# Design review: a nanobody against an Erysipelotrichales DndE family protein

Target, a DndE family protein from Erysipelotrichales, or possibly one domain of it: MVQRIKISNKATDYLDKMQNKLHLSSKAAILRICISLSLNDSTLLNGTFLYDNNNGFDISLDTLFGDYSVFFEGLIKNHYKKEMTDKEYVEQVIGHIERGIVILYGEFATTNTTHELIKRLVDDYR

Starting binder, a 126-residue nanobody (VHH): QVQLQESGGGLVQAGGSLRLSCAASERISSLGAIGWFRQGPGKEREFAAAILLFVDFTYYADSVKGRFTISRDNDKNTVYLQMNSLKPDDTAVYYCAALRSARLSLLSNPSGYDYWGQGTQVTVSS

The two are predicted to dock like this:
């Protein structure tokens, strides 16, 4: 059975705006960047990012991660340093997307390509 | 745990080209990034190029930008460094390294990389 996630309407709006301007073919790639940015913050997620009633963009975990599912599962579970149920894991994926997309959208306004956006994030977080 | 093996080094005339390979002992889709670093005679090890694997983003040091191109072949678990327009200053031992983290701030930082190859010598004659 393939697990699915939904993100908030606000996160969906950010995602759509970034995909349109950045000429990306894949929303999944943007969402993977979002998770990586959120995990760069050592602070554990708070309740603000752990919504249980989202109505926005819907994607399966298989499509979201593709070949990278083992990599991201390892990062998320290691970030919390404890065992995690499948439900808890899905909640953390959503939460890391929600936190990360705010960070990414904040950098978005000054860039025209995915390469420029990521380079800015690499340079700014040195 | 991952083993990295560089190959493709050698002697080349200034203006020439070489392609380096970094073969990984596991699927590169389980890694966050592969980076190339180099150490010239009497110099500190310095960043040359990296690929952020989960979004296929490439990042280059200013000294090699436009001349070096990093690429990957997932089926062969290999990352390549195509080096064109080589100069005597490019003479160095070239190391590939693997980053299991998704932290973008570590992409150009050798201290952040978890696993290292043994290096391959590149010598550019004038």
């Amino acid at each position: 059975m393939v697990q699915r996630i939904k993100i908030s309407n606000k996160a969906t709006d950010y995602l759509d705006k970034m995909q349109n301007k950045l000429h990306l073919s894949s929303k999944a790639a943007i969402l993977r960047i979002c998770i990586s940015l959120s995990l760069n913050d050592s602070t554990l997620l708070n309740g603000t990012f752990l919504y249980d009633n989202n109505n926005g963009f819907d994607i399966s975990l298989d499509t979201l991660f593709g070949d990278y599912s083992v990599f991201f599962e390892g990062l998320i579970k290691n970030h919390y340093k404890k065992e995690m149920t499948d439900k808890e894991y899905v909640e953390q994926v959503i939460g890391h997307i929600e936190r990360g997309i705010v960070i990414l959208y904040g950098e978005f306004a000054t860039t025209n390509t995915t390469h420029e956006l990521i380079k800015r994030l690499v340079d700014d977080y040195r | 745990q991952v083993q990295l093996q560089e190959s493709g080094g050698g002697l080349v005339q200034a203006g020439g080209s070489l392609r380096l390979s970094c073969a990984a002992s596991e699927r590169i889709s389980s890694l966050g990034a592969i980076g190339w670093f180099r150490q010239g005679p009497g110099k500190e090890r310095e960043f040359a190029a990296a690929i952020l694997l989960f979004v296929d983003f490439t990042y280059y040091a200013d000294s090699v930008k436009g001349r070096f191109t990093i690429s990957r072949d997932n089926d062969k678990n290999t990352v390549y460094l195509q080096m064109n327009s080589l100069k005597p200053d490019d003479t160095a031992v070239y190391y590939c390294a693997a980053l299991r983290s998704a932290r973008l701030s570590l992409l150009s930082n050798p201290s952040g990389y978890d696993y290292w190859g043994q290096g391959t010598q590149v010598t550019v004659s004038s």

## The site

The site was mostly helical, drawing on target residues Ala29 to Asn40, Phe71 to Leu75 and Thr114 to Tyr125, along with loop residues such as Asp67 and Tyr68. In the starting binder, CDR1 lay against those two loop residues, while CDR2 and CDR3 reached across the helices.

Residues are numbered sequentially along each chain, not by an antibody scheme. All structures and binding outcomes were computed, with no experimental measurement behind them.

## CDR2 and CDR3 along the target's Ala29–Asn40 stretch

The CDR2 mutant Val55→Thr, set against the starting design, was predicted to bind better. Threonine kept valine's branched shape and its packing against target Ala29 and Ile33, while adding a hydroxyl. Nearby, binder Phe54 gained target Ile33, and binder Phe57 traded target His115 for Leu24 and Ile33, although binder Tyr59 lost its hydrogen bond to target Asp123. The benefit may have come from this resettling of the neighboring rings. The mutant became the running best.

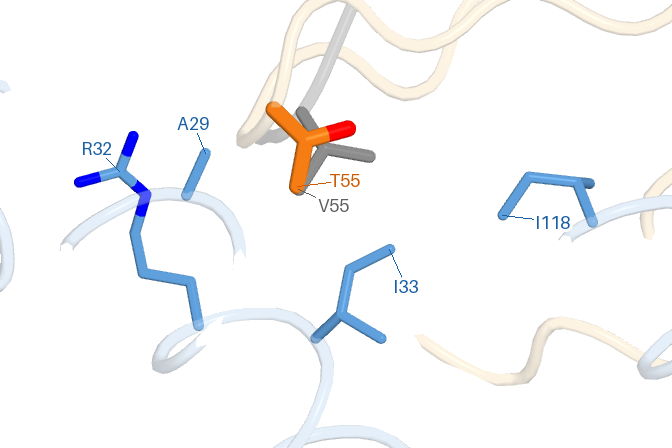
Val55→Thr, with the old side chain in gray, the new one in orange, and target Ala29, Arg32, Ile33 and Ile118 in blue. These views use one predicted model apiece and draw its polar contacts as dashes; the text follows the consensus of the predictions, so the two can differ.

With Phe57→Tyr in CDR2, the binder was expected to hold the target far less tightly. Phenylalanine had nestled among target Leu24, Ile33, Thr114 and Ile118, of which tyrosine kept only Ile118. Binder Phe54 also lost target Ile33, and framework residues Tyr60 and Lys65 lost contacts with target His115. This largely nonpolar patch probably had no room or partner for the hydroxyl. Phe57 stayed.

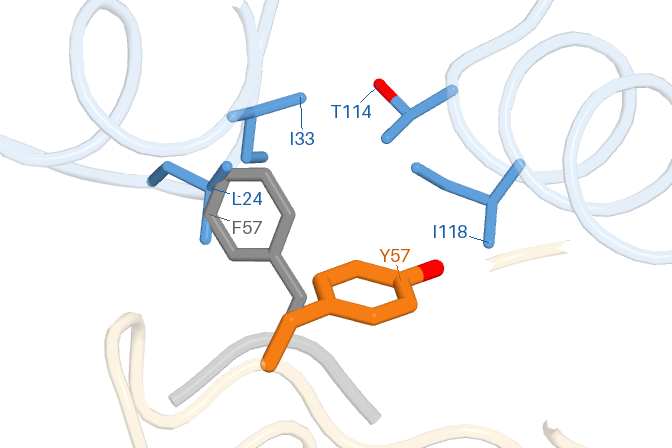
Phe57→Tyr beside target Leu24, Ile33, Thr114 and Ile118.

In the CDR3 mutant Arg103→Asn, predicted target binding was enhanced. Arginine had simply rested against target Asn40, whereas asparagine kept that contact and added a hydrogen bond. A short amide can both donate and accept such bonds, which plausibly made it the better partner for another amide. Asn103 joined Thr55 in the running best.

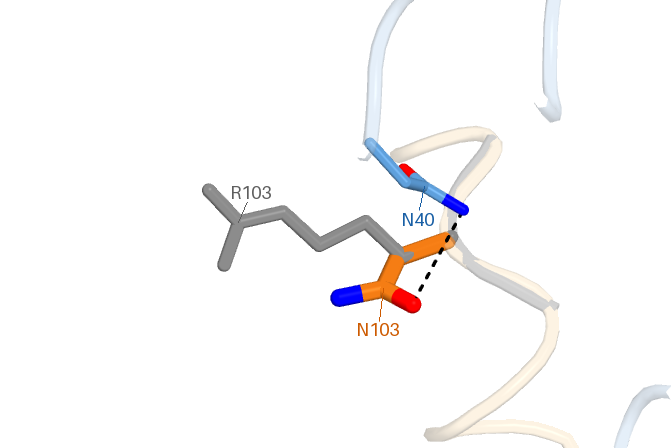
Arg103→Asn beside target Asn40.

The model's result for Phe54→Leu, in CDR2, was severely impaired binding. Leucine preserved the backbone hydrogen bond to target Arg32 and still met the target's aromatic Tyr68, Phe71 and Phe72, but it no longer packed against Arg32, Ile33 or Ser36. Being hydrophobic was apparently not enough, and the larger ring seemed necessary to span both sides of the pocket. Phe54 was retained.

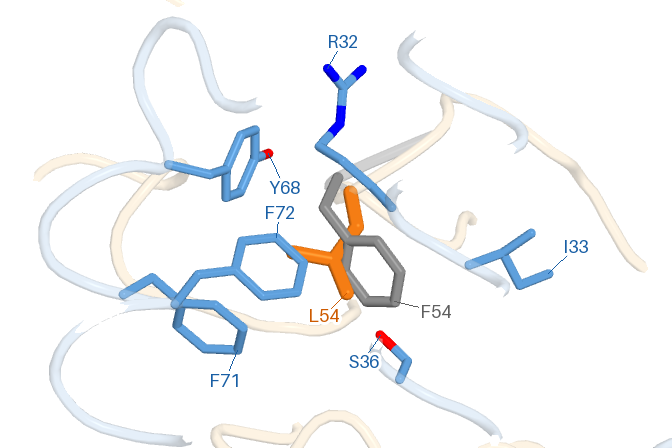
Phe54→Leu among target Arg32, Ile33, Ser36, Tyr68, Phe71 and Phe72.

The computed affinity of the CDR2 mutant Leu52→Phe, compared with that of the running best, was lower. Leucine had leaned on target Ile33, but phenylalanine found no lasting contact, and binder Tyr60 stopped packing against target His115. The rigid ring may have fitted poorly in the space that leucine had used. The mutation was dropped.

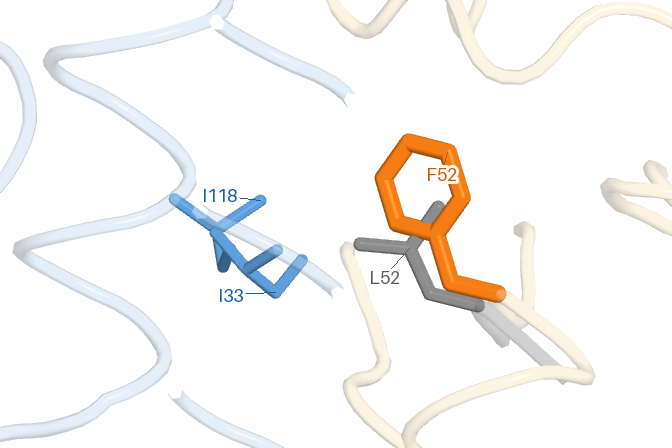
Leu52→Phe near target Ile33 and Ile118.

When the binder took on Thr55→Asp/Ser105→Lys/Leu107→Asp, spanning CDR2 and CDR3, its predicted engagement with the target was greatly impaired. The original residues had touched target Ala29, Tyr125 and Val122, respectively. The mutant could not be placed reliably, so its contacts were unknown. Putting charges against mostly nonpolar surface was a likely cost, but no single mutation could be blamed, and none was kept.

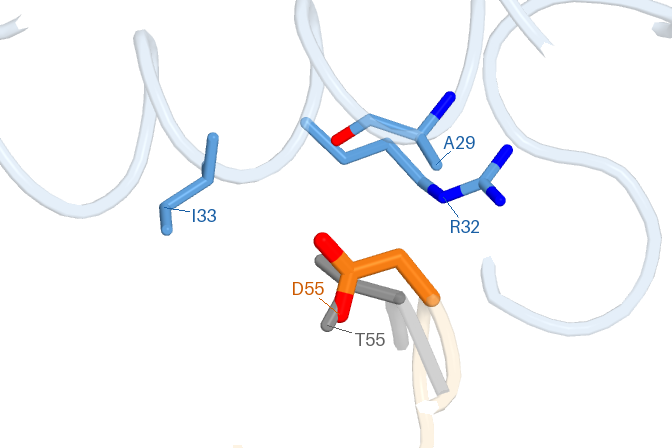
Thr55→Asp, with the mutant laid onto the earlier design's pose, near target Ala29, Arg32 and Ile33.

## Around the target's Asp67, Tyr68 and Phe71

Against the running best, the CDR2 mutant Leu53→His came out worse in predicted binding. The hydrogen bond to target Tyr68 survived, as might be expected of one made through the backbone. The losses lay elsewhere, in the packing of binder Thr55 against target Ala29 and of binder Tyr60 against target His115. The more polar side chain may have shifted how CDR2 sat, and Leu53 remained.

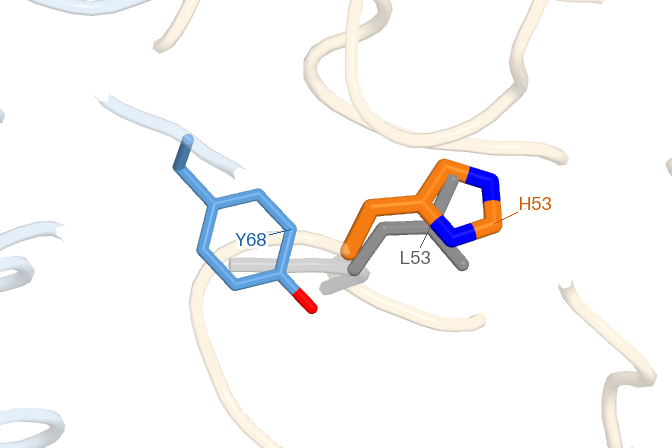
Leu53→His beside target Tyr68.

With Ser101→Asp in CDR3, the binder was predicted to bind much as before. Serine had only grazed target Phe71, and aspartate grazed Phe71 and Leu75. The position seemed peripheral enough to tolerate a charge without profiting from it. The running best kept Ser101.

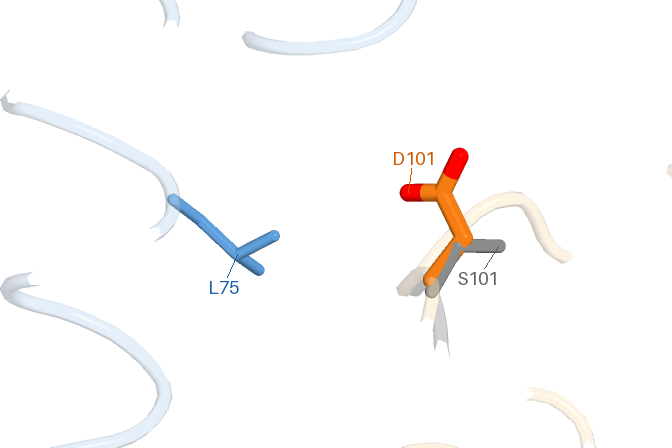
Ser101→Asp near target Leu75.

In the mutant Ser29→Lys/Tyr59→Thr/Ala102→Ser, which altered each CDR, modelled binding was sharply diminished. Lys29 kept the contacts with target Asp67 and Tyr68 and added a salt bridge to Asp67. However, where binder Tyr59 had covered target His115, Ile118, Lys119 and Val122, threonine merely brushed the last three, and binder Tyr60 lost its backbone hydrogen bond to His115. Ser102 held on to target Ser36 but lost Phe71. These losses apparently outweighed the salt bridge, though the effects could not be separated. The set was discarded.

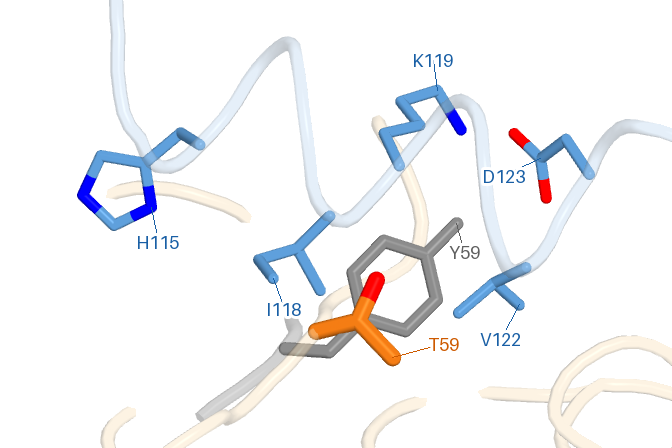
Tyr59→Thr beside target His115, Ile118, Lys119, Val122 and Asp123.

## CDR3, Tyr59 and the edge of CDR1

For Ser105→Asp in CDR3, the model indicated impaired binding. Serine had rested against target Tyr125, but the mutant docked in a different pose. There, binder Asp105 formed a salt bridge with target Lys17 and both packed against and hydrogen-bonded to target Tyr105, while sitting near the like charge of target Asp13. Because the pose had changed, that repulsion was at most a partial explanation. The mutation was not carried forward.

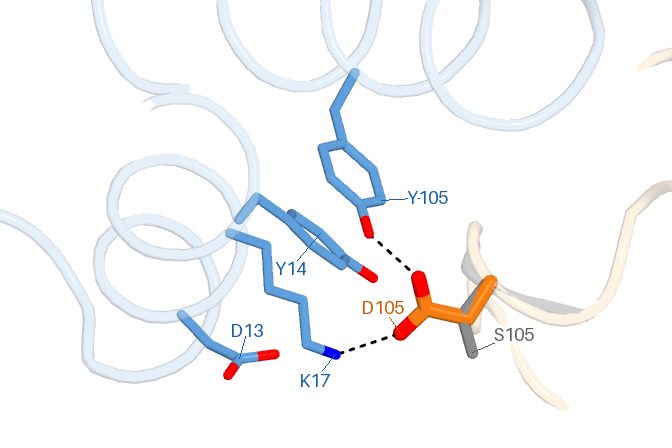
Ser105→Asp, with the old binder laid onto the new pose, near target Asp13, Tyr14, Lys17 and Tyr105.

The predicted affinity of Gly32→Ala/Tyr59→Glu/Asn103→Arg, again altering each CDR, was far below that of the running best. No dependable pose emerged. Binder Gly32 had hardly touched target Phe71, but Glu59 replaced a well-packed ring with a charge, and Arg103 removed the amide that had bonded to target Asn40. These last two were plausible causes, although their shares were unknown. The running best was unchanged.

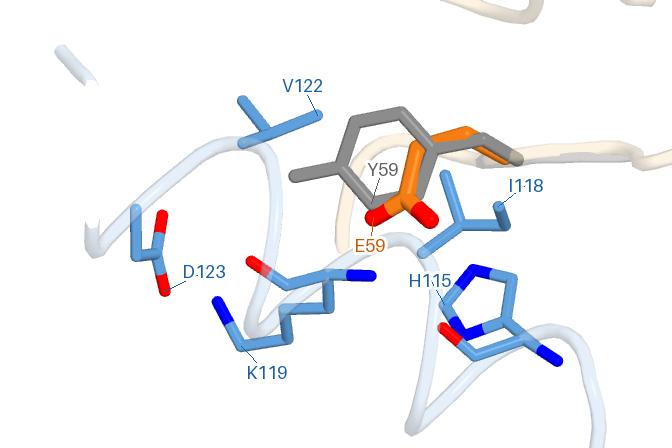
Tyr59→Glu, with the mutant laid onto the earlier design's pose, near target His115, Ile118, Lys119, Val122 and Asp123.

Once the binder carried Leu53→Ile/Ala102→Pro/Asn103→Arg, in CDR2 and CDR3, its expected hold on the target was much weaker. Ile53 kept the backbone bond to target Tyr68, and Pro102 added target Leu75 to alanine's contacts with Ser36 and Phe71. Arg103 touched target Asn40 without a hydrogen bond, and binder Ser29 lost target Asp67. Returning to arginine probably contributed, and proline may have strained the loop, but this mutant isolated neither effect. It was set aside.

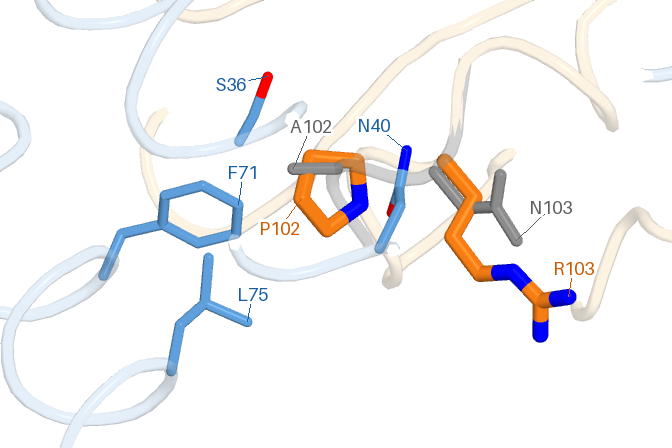
Ala102→Pro/Asn103→Arg beside target Ser36, Asn40, Phe71 and Leu75.

The CDR3 mutant Ala102→Leu was computed to bind worse than the running best. Leucine kept target Ser36 and Phe71, reached Phe72 and Leu75, and made a backbone hydrogen bond to Asn40, while binder Ser105 gained target Arg126. Yet binder Phe54 lost its contact with target Phe71. The larger side chain may have crowded Phe54 on the surface they shared, costing more than the added contacts returned. Ala102 stayed.

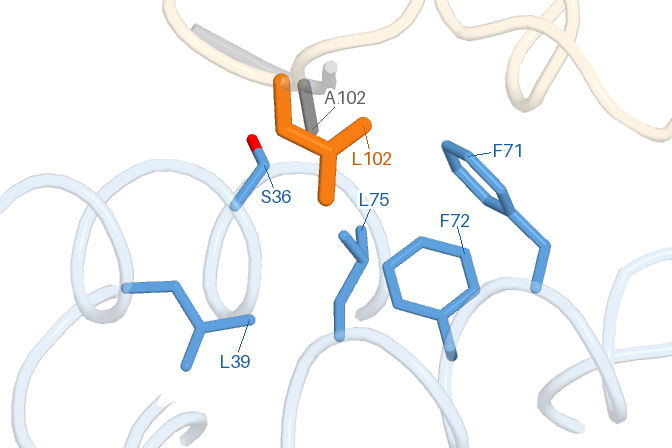
Ala102→Leu among target Ser36, Leu39, Phe71, Phe72 and Leu75.

With Tyr59→Ser alone, in CDR2, the binder was predicted to bind far more weakly. The ring's packing across target His115, Ile118, Lys119 and Val122 shrank to a faint touch on Val122, and binder Tyr60 again lost its backbone bond to His115. This isolated the importance of position 59 and suggested that losing the broad ring had also hurt the mutants carrying threonine or glutamate there. Tyr59 was retained.

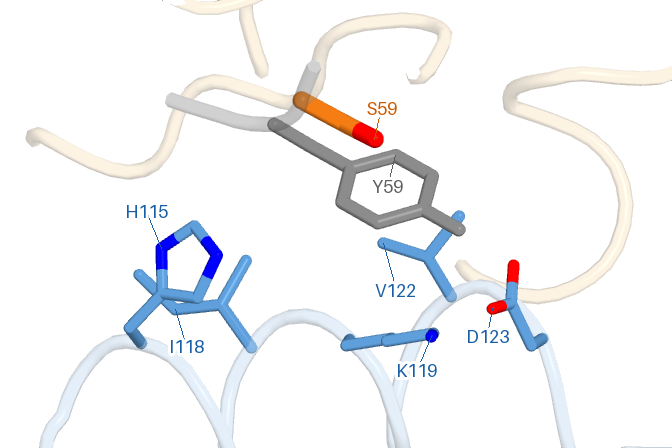
Tyr59→Ser beside target His115, Ile118, Lys119, Val122 and Asp123.

In the CDR1 mutant Leu31→Ile, predicted binding was essentially preserved. Both isomers only skimmed target Phe71, so moving the side chain's branch point presumably changed little at the interface. The running best kept Leu31.

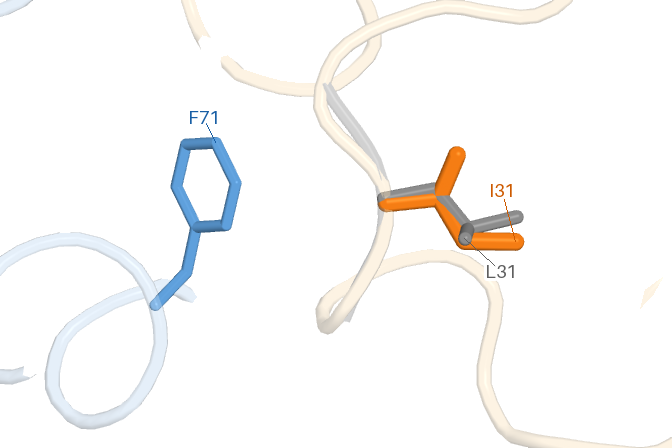
Leu31→Ile near target Phe71.

The model's result for Arg27→Gly/Leu104→Ile/Ser105→Gly, in CDR1 and CDR3, was improved binding. Gly27 gave up arginine's marginal contact with target Asp67. Ile104 kept target Leu121 but lost Ile33 and Leu37, and Gly105 exchanged packing against target Tyr125 for light touches on Val122, Tyr125 and Arg126. These sparser contacts did not explain the gain, and no one mutation could be credited. All three entered the running best.

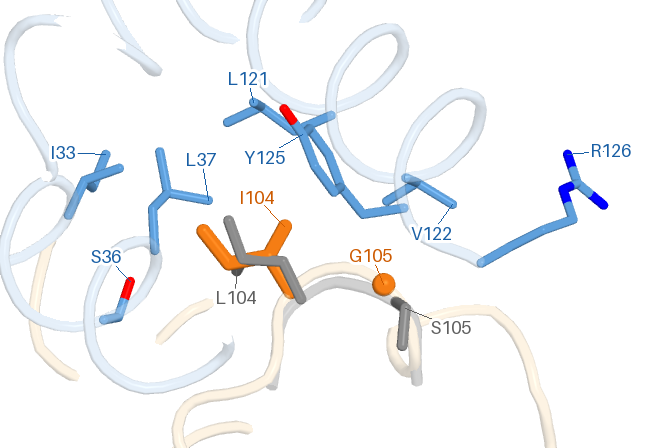
Leu104→Ile/Ser105→Gly near target Ile33, Ser36, Leu37, Leu121, Val122, Tyr125 and Arg126.

## The whole interface

The best design overall carried Arg27→Gly/Val55→Thr/Arg103→Asn/Leu104→Ile/Ser105→Gly. It was predicted to bind far better than the starting nanobody, and its interface was modelled with confidence.

Final binder: QVQLQESGGGLVQAGGSLRLSCAASEGISSLGAIGWFRQGPGKEREFAAAILLFTDFTYYADSVKGRFTISRDNDKNTVYLQMNSLKPDDTAVYYCAALRSANIGLLSNPSGYDYWGQGTQVTVSS

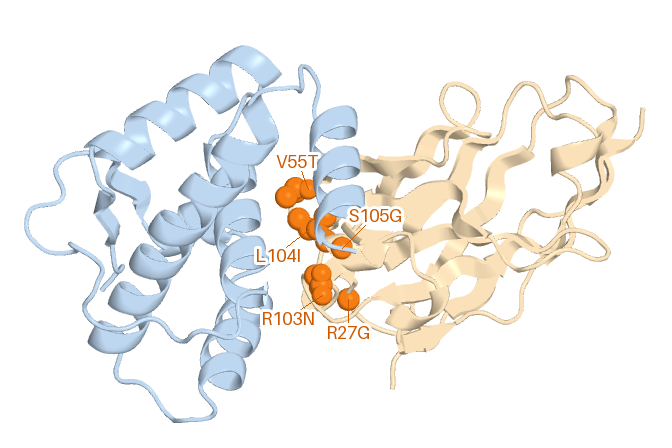
The final complex, with the target in pale blue, the binder in pale orange, and side chains that differ from the start as orange spheres.

The predictions favored an interface carried by aromatic residues in the binder's CDR2. Phe54 bridged the target's Arg32–Ser36 stretch and its aromatic cluster, Phe57 offered a ring without a hydroxyl to target Leu24, Ile33 and Ile118, and Tyr59 lay along the target's His115–Val122 surface. Around them, the models preferred leucine at binder positions 52 and 53 and threonine at 55. Framework Tyr60 was worth watching, since its contact with target His115 eroded in several poorer mutants.

In CDR3, the predictions favored a small alanine at 102 and a short amide at 103 to pair with target Asn40. Ile104 and Gly105 were supported only as a set with Gly27 in CDR1, while peripheral positions 31 and 101 tolerated the substitutions tried. The models argued against shrinking the rings at 54 and 59, adding bulk at 52, 57 or 102, and placing aspartate at 105. Less directly, they also discouraged charged side chains facing the nonpolar surface around target Ala29 and Val122.